The binder covers a patch of helices and loops, with a little strand, where aromatic and aliphatic side chains lie among acidic and polar ones. This surface belongs to a DUF2513 domain-containing protein from Mycolicibacterium mucogenicum, and the binder is a 72-residue helical minibinder.

Target sequence: MTEPESGAQNTLRSEILDAAAYDWVPMIEVDQIVTQQQLAAGDSDRFDLVSTVLRALLGEGLVSVGDLPGDGNQVPDWGLSADAAVERVRGMYVDRHGEPEEWQYRIWFGLAQGDDARATSAG

Starting binder: SRPEAQRAFIGLYAEARAAGEEDEFFRTVVEAGPEMLRRAGYPPGASAAQLPFNWEELVEVLRRLLAEKRAQ

Folding the sequences together gives this model.
Amino acid sequence: MTEPESGAQNTLRSEILDAAAYDWVPMIEVDQIVTQQQLAAGDSDRFDLVSTVLRALLGEGLVSVGDLPGDGNQVPDWGLSADAAVERVRGMYVDRHGEPEEWQYRIWFGLAQGDDARATSAG
Amino acid sequence: SRPEAQRAFIGLYAEARAAGEEDEFFRTVVEAGPEMLRRAGYPPGASAAQLPFNWEELVEVLRRLLAEKRAQ
């Protein structure tokens, strides 16, 4: 294995899930967790870390990602596959990182609804 | 209590969406970043990523900025 389990990955994953369990999470909050917890040494590491963790969370069906729901009780959901969702997040967050209005409050995460939430229930 | 700030943010967004002003709303939200950095004592040019996330401060600053834009 080229790399053992990353403590940074586990930390970011836990913090996103803890925040999402409370309420929806904007992309700026994800980015601030990385900075405040000192999880990445530079932008390249930050972008790789965030992409890896989001791909896992979306692929495992633990969160969904989308626009801020207008009326408050929907979940943020673009309706994309996990890979397509990560690519859209990267096109906004990574490719336009210097354009904060393109990602900070336009990408939102929430706990997944329905079967995915039930699949993770320990009961 | 803690969700009050988040609910207030969503309410401000819903108002802007109903008015067809979503793009301006999100631009204004981003403008809150520099003000929050100044209030926290950061030097000019600091990244908003350096702030711990604070829903209450965000909403307070956002309301002020939106009110200022309405007054123009």

All structures and effects here come from computation, and none has been confirmed by experiment. Each mutant is built from the best design so far, called the parent, and compared with it. Swaps are always in the binder.

Is Y13M together with A49S predicted to be a gain-of-affinity change?

Result: Yes, predicted affinity improves greatly, and this mutant becomes the parent. In helix 1, methionine rests against target L68 as tyrosine did. In the binder's long loop, alanine merely touched target T35, whereas serine hydrogen-bonds to it. Binder R17 also gains a hydrogen bond to the target L68 backbone, and binder R27 a salt bridge to target E101. Pairing hydroxyl with hydroxyl plausibly helps, but neither swap is tested alone.

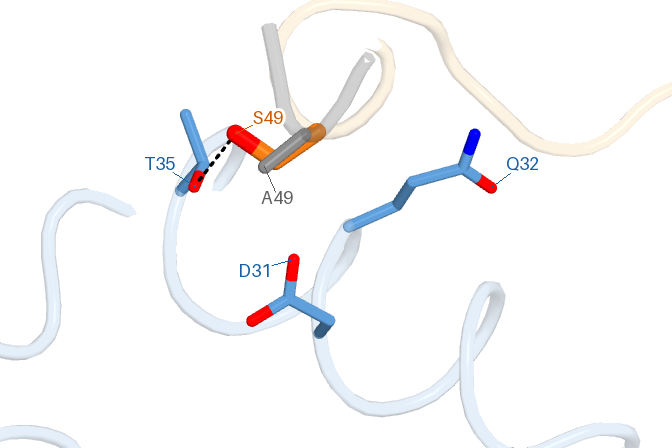
A49S beside target D31, Q32 and T35, with the old side chain in gray, the new one in orange and target residues in blue. These views use one predicted model apiece and draw its polar contacts as dashes; the discussion ignores those that don't recur across predictions.

Would R27K, V30N, A48S and F53V together be a step backward?

Result: Yes, modelled binding worsens sharply. In helix 2, lysine loses arginine's salt bridge to target E101, while N30 still meets target P100 and E101. In the loop, S48 adds a hydrogen bond to target Q104, but V53 keeps target I28 while giving up P26 and E29. Any of these changes could contribute.

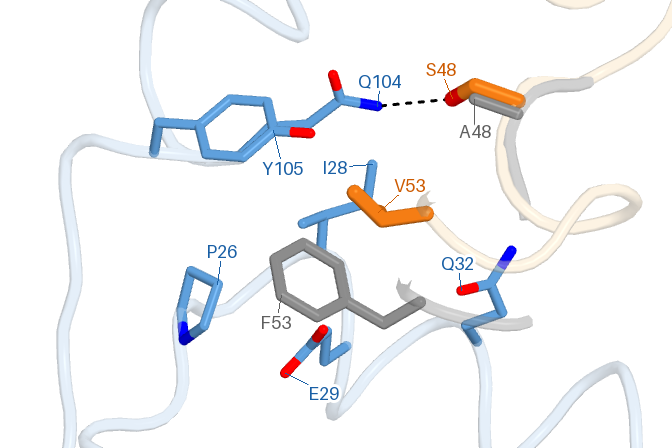
F53V and A48S near target P26, I28, E29, Q32 and Q104.

Does I10H bring about stronger predicted binding than the parent's?

Result: No, it weakens greatly. The helix 1 isoleucine lay against target W24 and G70; histidine keeps W24, leaves G70 and hydrogen-bonds to target D23. Salt bridges disappear between binder R2 and target D23, and between binder D23 and target R106. In this parent, the new hydrogen bond seems poor compensation for the rearrangement around it.

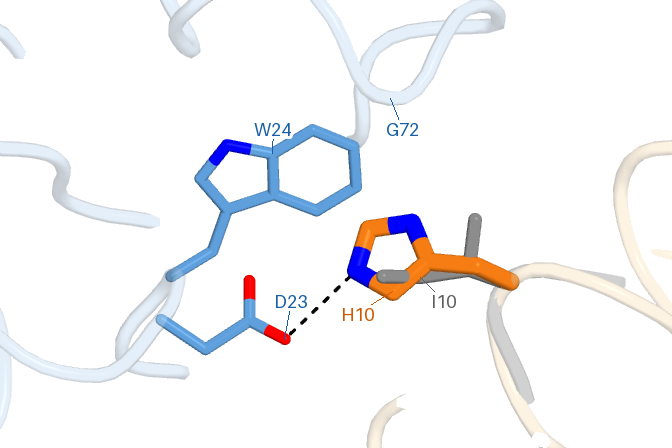
I10H near target D23 and W24, with the old binder laid onto the new pose.

Does modelled binding survive A48R intact?

Result: No, it weakens severely. The loop alanine made a backbone hydrogen bond to target Q32, whereas arginine only grazes target Q32 and Y105. Since that bond uses the main chain, the long side chain probably keeps the loop from settling close enough.

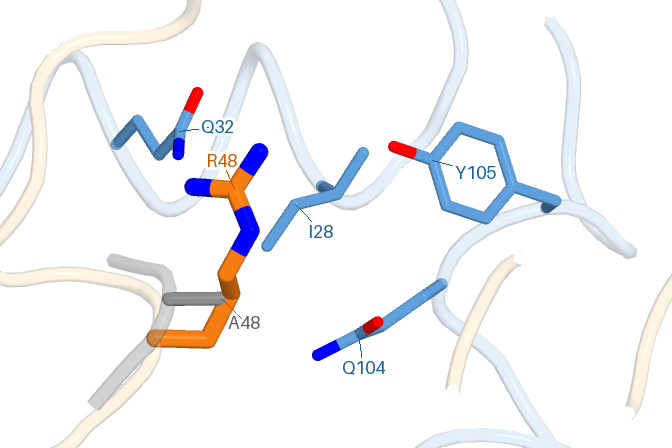
A48R near target Q32, Q104 and Y105.

Does I10V with L58W favour binding in the model, or disfavour it?

Result: It strongly disfavours it. The shorter valine keeps target G70 but loses W24. In helix 3, tryptophan retains leucine's contact with target Y105 and reaches W108 too. The binder shifts, and its F9 and M13 come away from target W108 and L68, respectively. The larger ring may crowd its neighbours, although the valine could also be responsible.

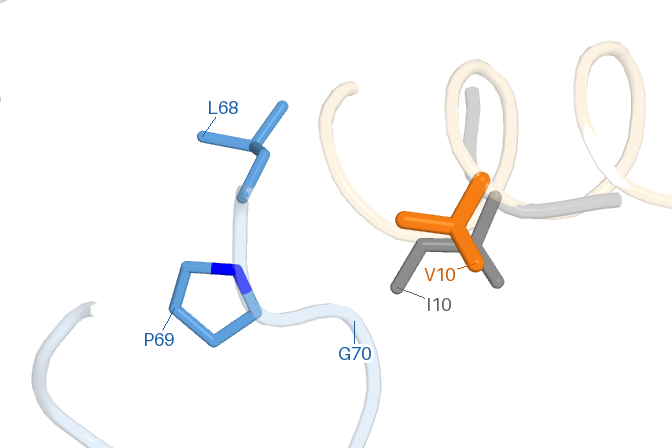
I10V near target L68, P69 and G70, with the old binder laid onto the new pose.

Do F26Y, V30N, L51T and P52S together raise predicted affinity?

Result: No, they reduce it greatly. In the parent, helix 2 sets F26 against target Y105 and V30 against target P100 and E101. Loop residue L51 bonds through its backbone to target Q32, and P52 is marginal. All the replacements are more polar, but the mutant's placement is too uncertain for contacts to explain the loss.

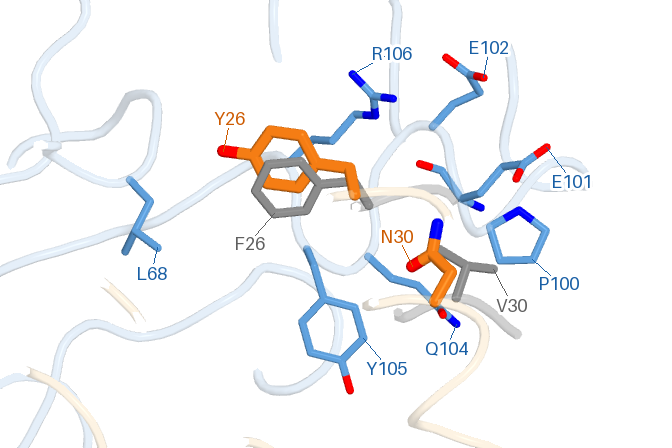
V30N and F26Y near target P100, E101, Y105 and R106.

Would D23N set this binder back?

Result: Yes, predicted binding becomes much worse. Binder D23, in helix 2, formed a salt bridge with target R106. Asparagine has nearly the same shape and still hydrogen-bonds to that arginine, but carries no charge. Because the swap stands alone, it is good evidence that the negative charge matters here.

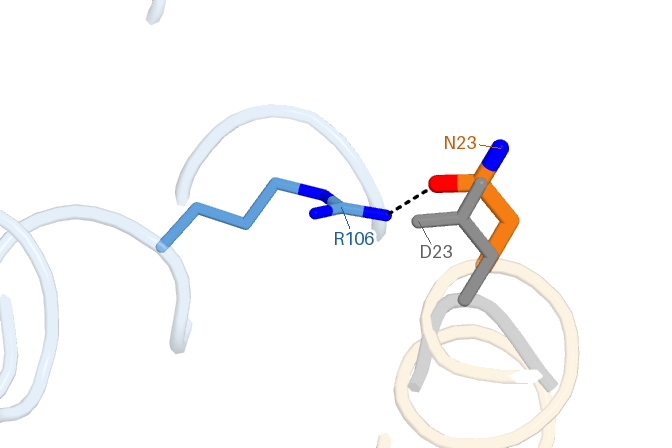
D23N beside target R106.

Does Q6R with L58W give stronger modelled binding than the parent's?

Result: No, it is far weaker. In helix 1, arginine turns glutamine's simple contact with target D23 into a salt bridge and also touches target W24. However, binder R2 loses its own bridge to that aspartate, so the charge pair is only traded. Binder W58 stays on target Y105, binder F9 leaves target W108, and binder S49 loses its bond to target T35. Both L58W mutants displace F9, which suggests crowding without proving it.

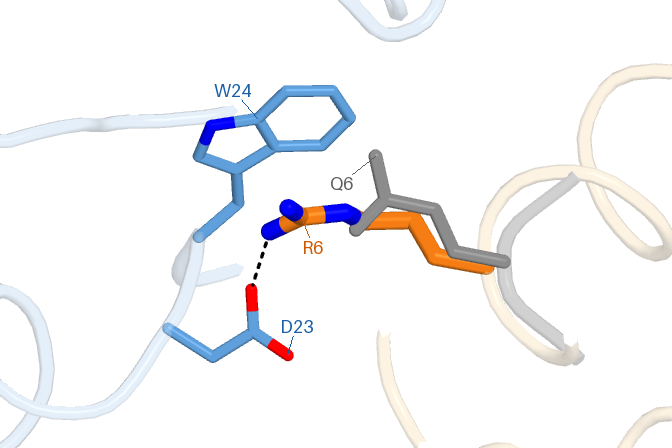
Q6R near target D23 and W24, with the old binder laid onto the new pose.

Does predicted binding come through G33H intact?

Result: Yes, and it improves, making this mutant the parent. The helix 2 glycine had no lasting contact with the target; histidine both leans on target Y105 and hydrogen-bonds to it. A ring with polar nitrogens suits a tyrosine, which offers a flat face and a hydroxyl. Binder F9 now reaches target Y105 as well. These gains apparently outweigh losing the salt bridge from binder R27 to target E101 and some contacts of binder F53.

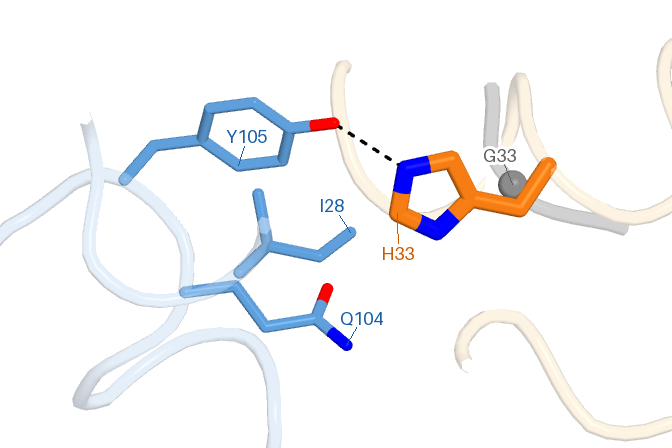
G33H near target I28, Q104 and Y105.

Do R17I, F26Y, L51Y and P52S together favour or disfavour predicted binding?

Result: They disfavour it heavily. Isoleucine in helix 1 cannot supply arginine's hydrogen bond to the target L68 backbone. Binder Y26 touches target Y105 and R106 as phenylalanine did. In the loop, S52 gains a hydrogen bond to target Q36, but backbone bonds vanish from position 51 to target Q32 and from S49 to target Q36. Removing proline may loosen the loop, though no swap is isolated.

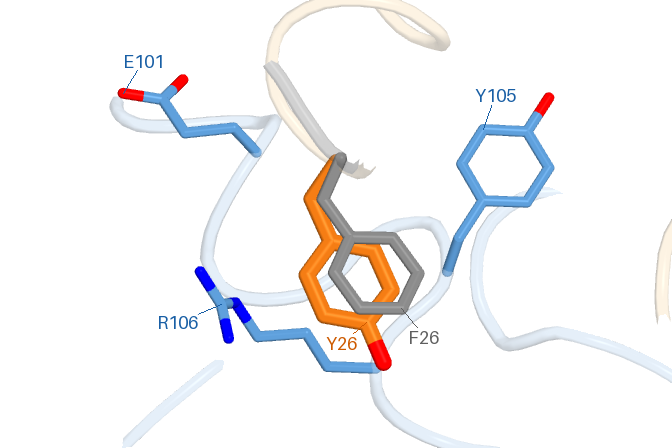
F26Y near target E101, Y105 and R106.

Is the combination of Q6I, V30D, Q50L and L51K expected to gain affinity?

Result: No, predicted affinity falls steeply. Binder I6 still touches target D23 but lacks glutamine's hydrogen bond to the target W24 backbone. Binder D30 loses target P100 and sits against E101, where like charges probably repel. In the loop, position 50 loses its backbone bond to target Q36, and position 51 those to target Q32 and Q36. The cost cannot be divided among the swaps.

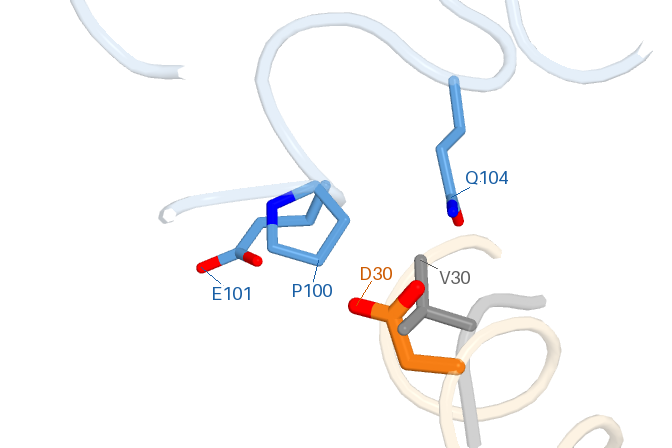
V30D near target P100, E101 and Q104.

Would I10H with W55F be a step backward?

Result: Yes, computed binding worsens. Isoleucine spanned target W24, L68 and G70, and histidine keeps only L68. In helix 3, phenylalanine holds target W108 but no longer reaches P26 as the larger tryptophan did. Both swaps reduce nonpolar contact, a plausible source of the decline.

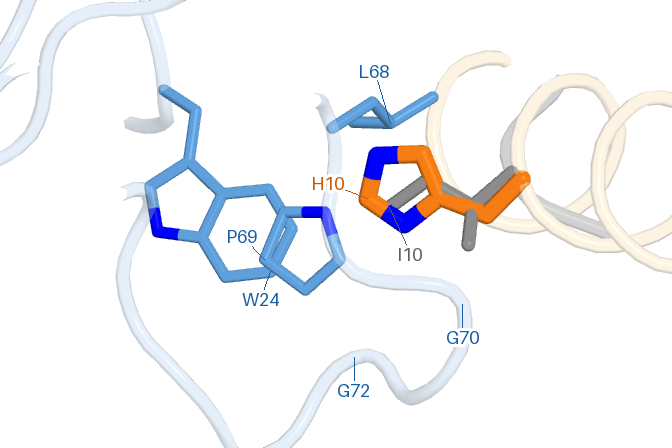
I10H near target W24, L68 and G70.

Does I10H alone strengthen predicted binding now that the parent carries H33?

Result: No, binding weakens. Histidine keeps target W24 and G70, trades L68 for D71, and hydrogen-bonds to the target P69 backbone. Meanwhile binder Q6 loses its bond to the target W24 backbone, and binder W55 leaves target P26. Histidine finds different partners in different mutants, suggesting that its fit depends on its surroundings.

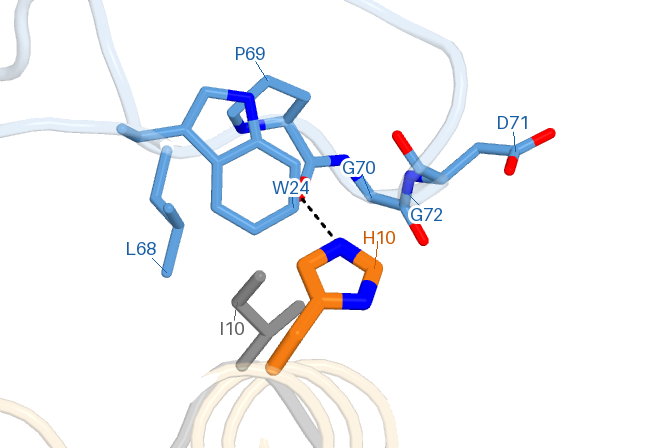
I10H among target W24, L68, P69, G70 and D71.

Does modelled binding survive M13Y and Q50S intact?

Result: Yes, it is about the same, and the parent is retained. Tyrosine covers target L68 as methionine did, and serine preserves the loop's backbone bond to target Q36, which needs no particular side-chain group. Binder R17 loses its bond to the target L68 backbone at little apparent cost. The tolerance at position 13 hints that A49S drove the first gain.

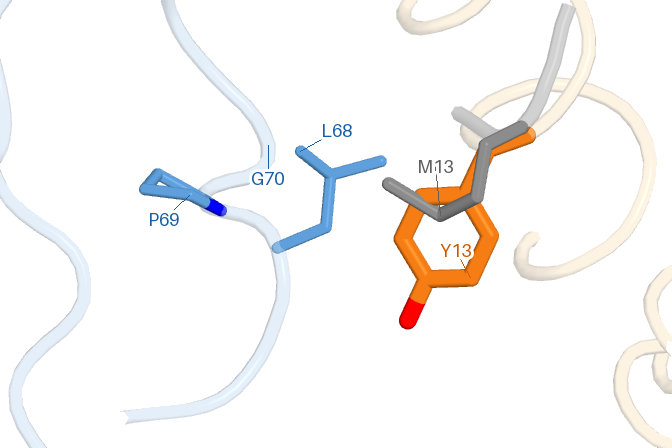
M13Y near target L68, P69 and G70.

Do I10H, M13Y, P34R and F53A together favour binding in the model, or disfavour it?

Result: They favour it, and this mutant becomes the parent. Binder H10 keeps target W24 and L68 but loses G70, while Y13 stays on target L68. Position 34, in helix 2, makes no lasting contact as proline or arginine. Loop alanine gives up phenylalanine's contacts with target I28 and Y105 and only brushes Q32 and E29. Elsewhere, binder H33 gains a hydrogen bond to target Q104, binder F26 reaches target E101, and binder S49 meets target D31. The contacts do not identify which swap helps; since I10H was unfavourable alone, its companions probably accommodate or outweigh it.

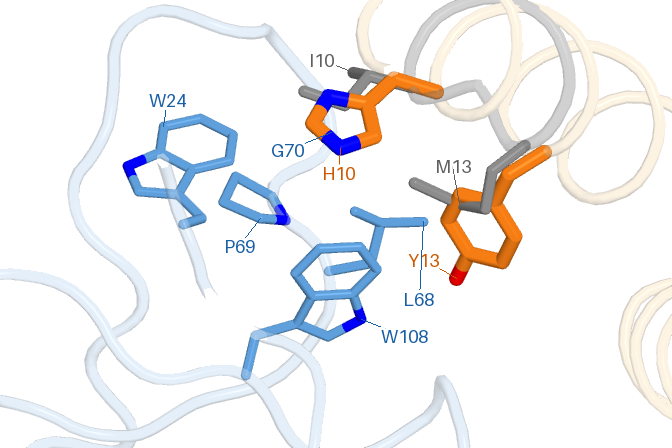
I10H and M13Y near target W24, L68 and G70.

Do F26Q, V29Y, V30R and A53Y together increase predicted affinity?

Result: No, it drops sharply. The parent's helix 2 covers target P100, E101, Y105 and R106 with nonpolar F26, V29 and V30, while its loop A53 hardly reaches the target. Adding polarity and bulk may spoil that fit, but the model cannot place this mutant reliably, so the cause remains uncertain.

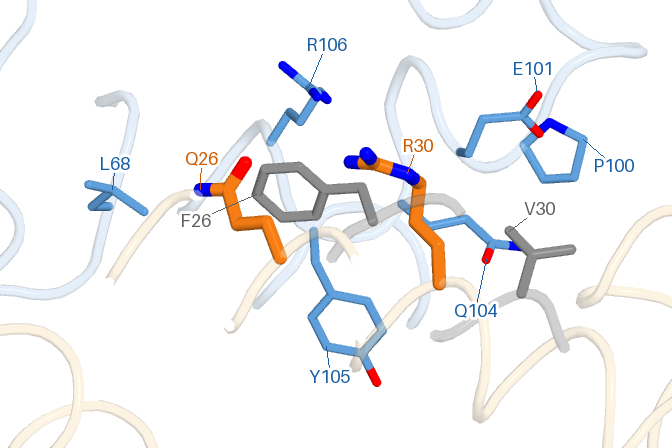
V30R and F26Q near target P100, E101, Y105 and R106.

The best design overall carries I10H, G33H, P34R, A49S and F53A, with position 13 back to tyrosine. Its interface is modelled with confidence, and its predicted binding is far better than the starting binder's.

Final binder: SRPEAQRAFHGLYAEARAAGEEDEFFRTVVEAHREMLRRAGYPPGASASQLPANWEELVEVLRRLLAEKRAQ

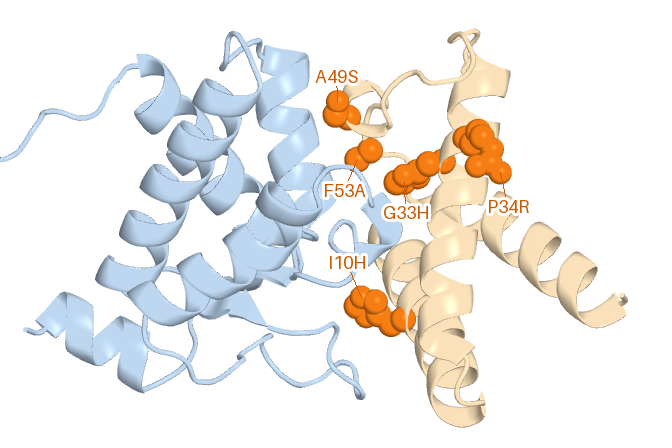
The whole final complex, with the target in pale blue, the binder in pale orange and side chains that differ from the start as orange spheres.

The predictions favour surrounding target Y105 with nonpolar side chains at binder positions 9, 26, 29, 55 and 58, plus a hydrogen-bonding histidine at 33. Binder F9 and W55 also cover target W108, and V30 covers target P100 and E101. Opposite target R106, binder position 23 does better with aspartate than with its neutral counterpart.

Along target Q32, T35 and Q36, the models favour a close-lying binder loop that bonds through the backbone at positions 48 to 51, with a small residue at 48 and probably serine at 49. Binder position 53 need not be aromatic. Methionine or tyrosine at 13 can cover target L68. At binder position 10, facing target W24, isoleucine beats histidine in single swaps, and histidine succeeds only alongside other changes.

The clearest things to avoid are neutralising binder D23 and placing arginine at 48. Evidence from combined swaps also argues, less firmly, against tryptophan at 58, polar or charged residues at 30, and loop changes that break the backbone hydrogen bonds.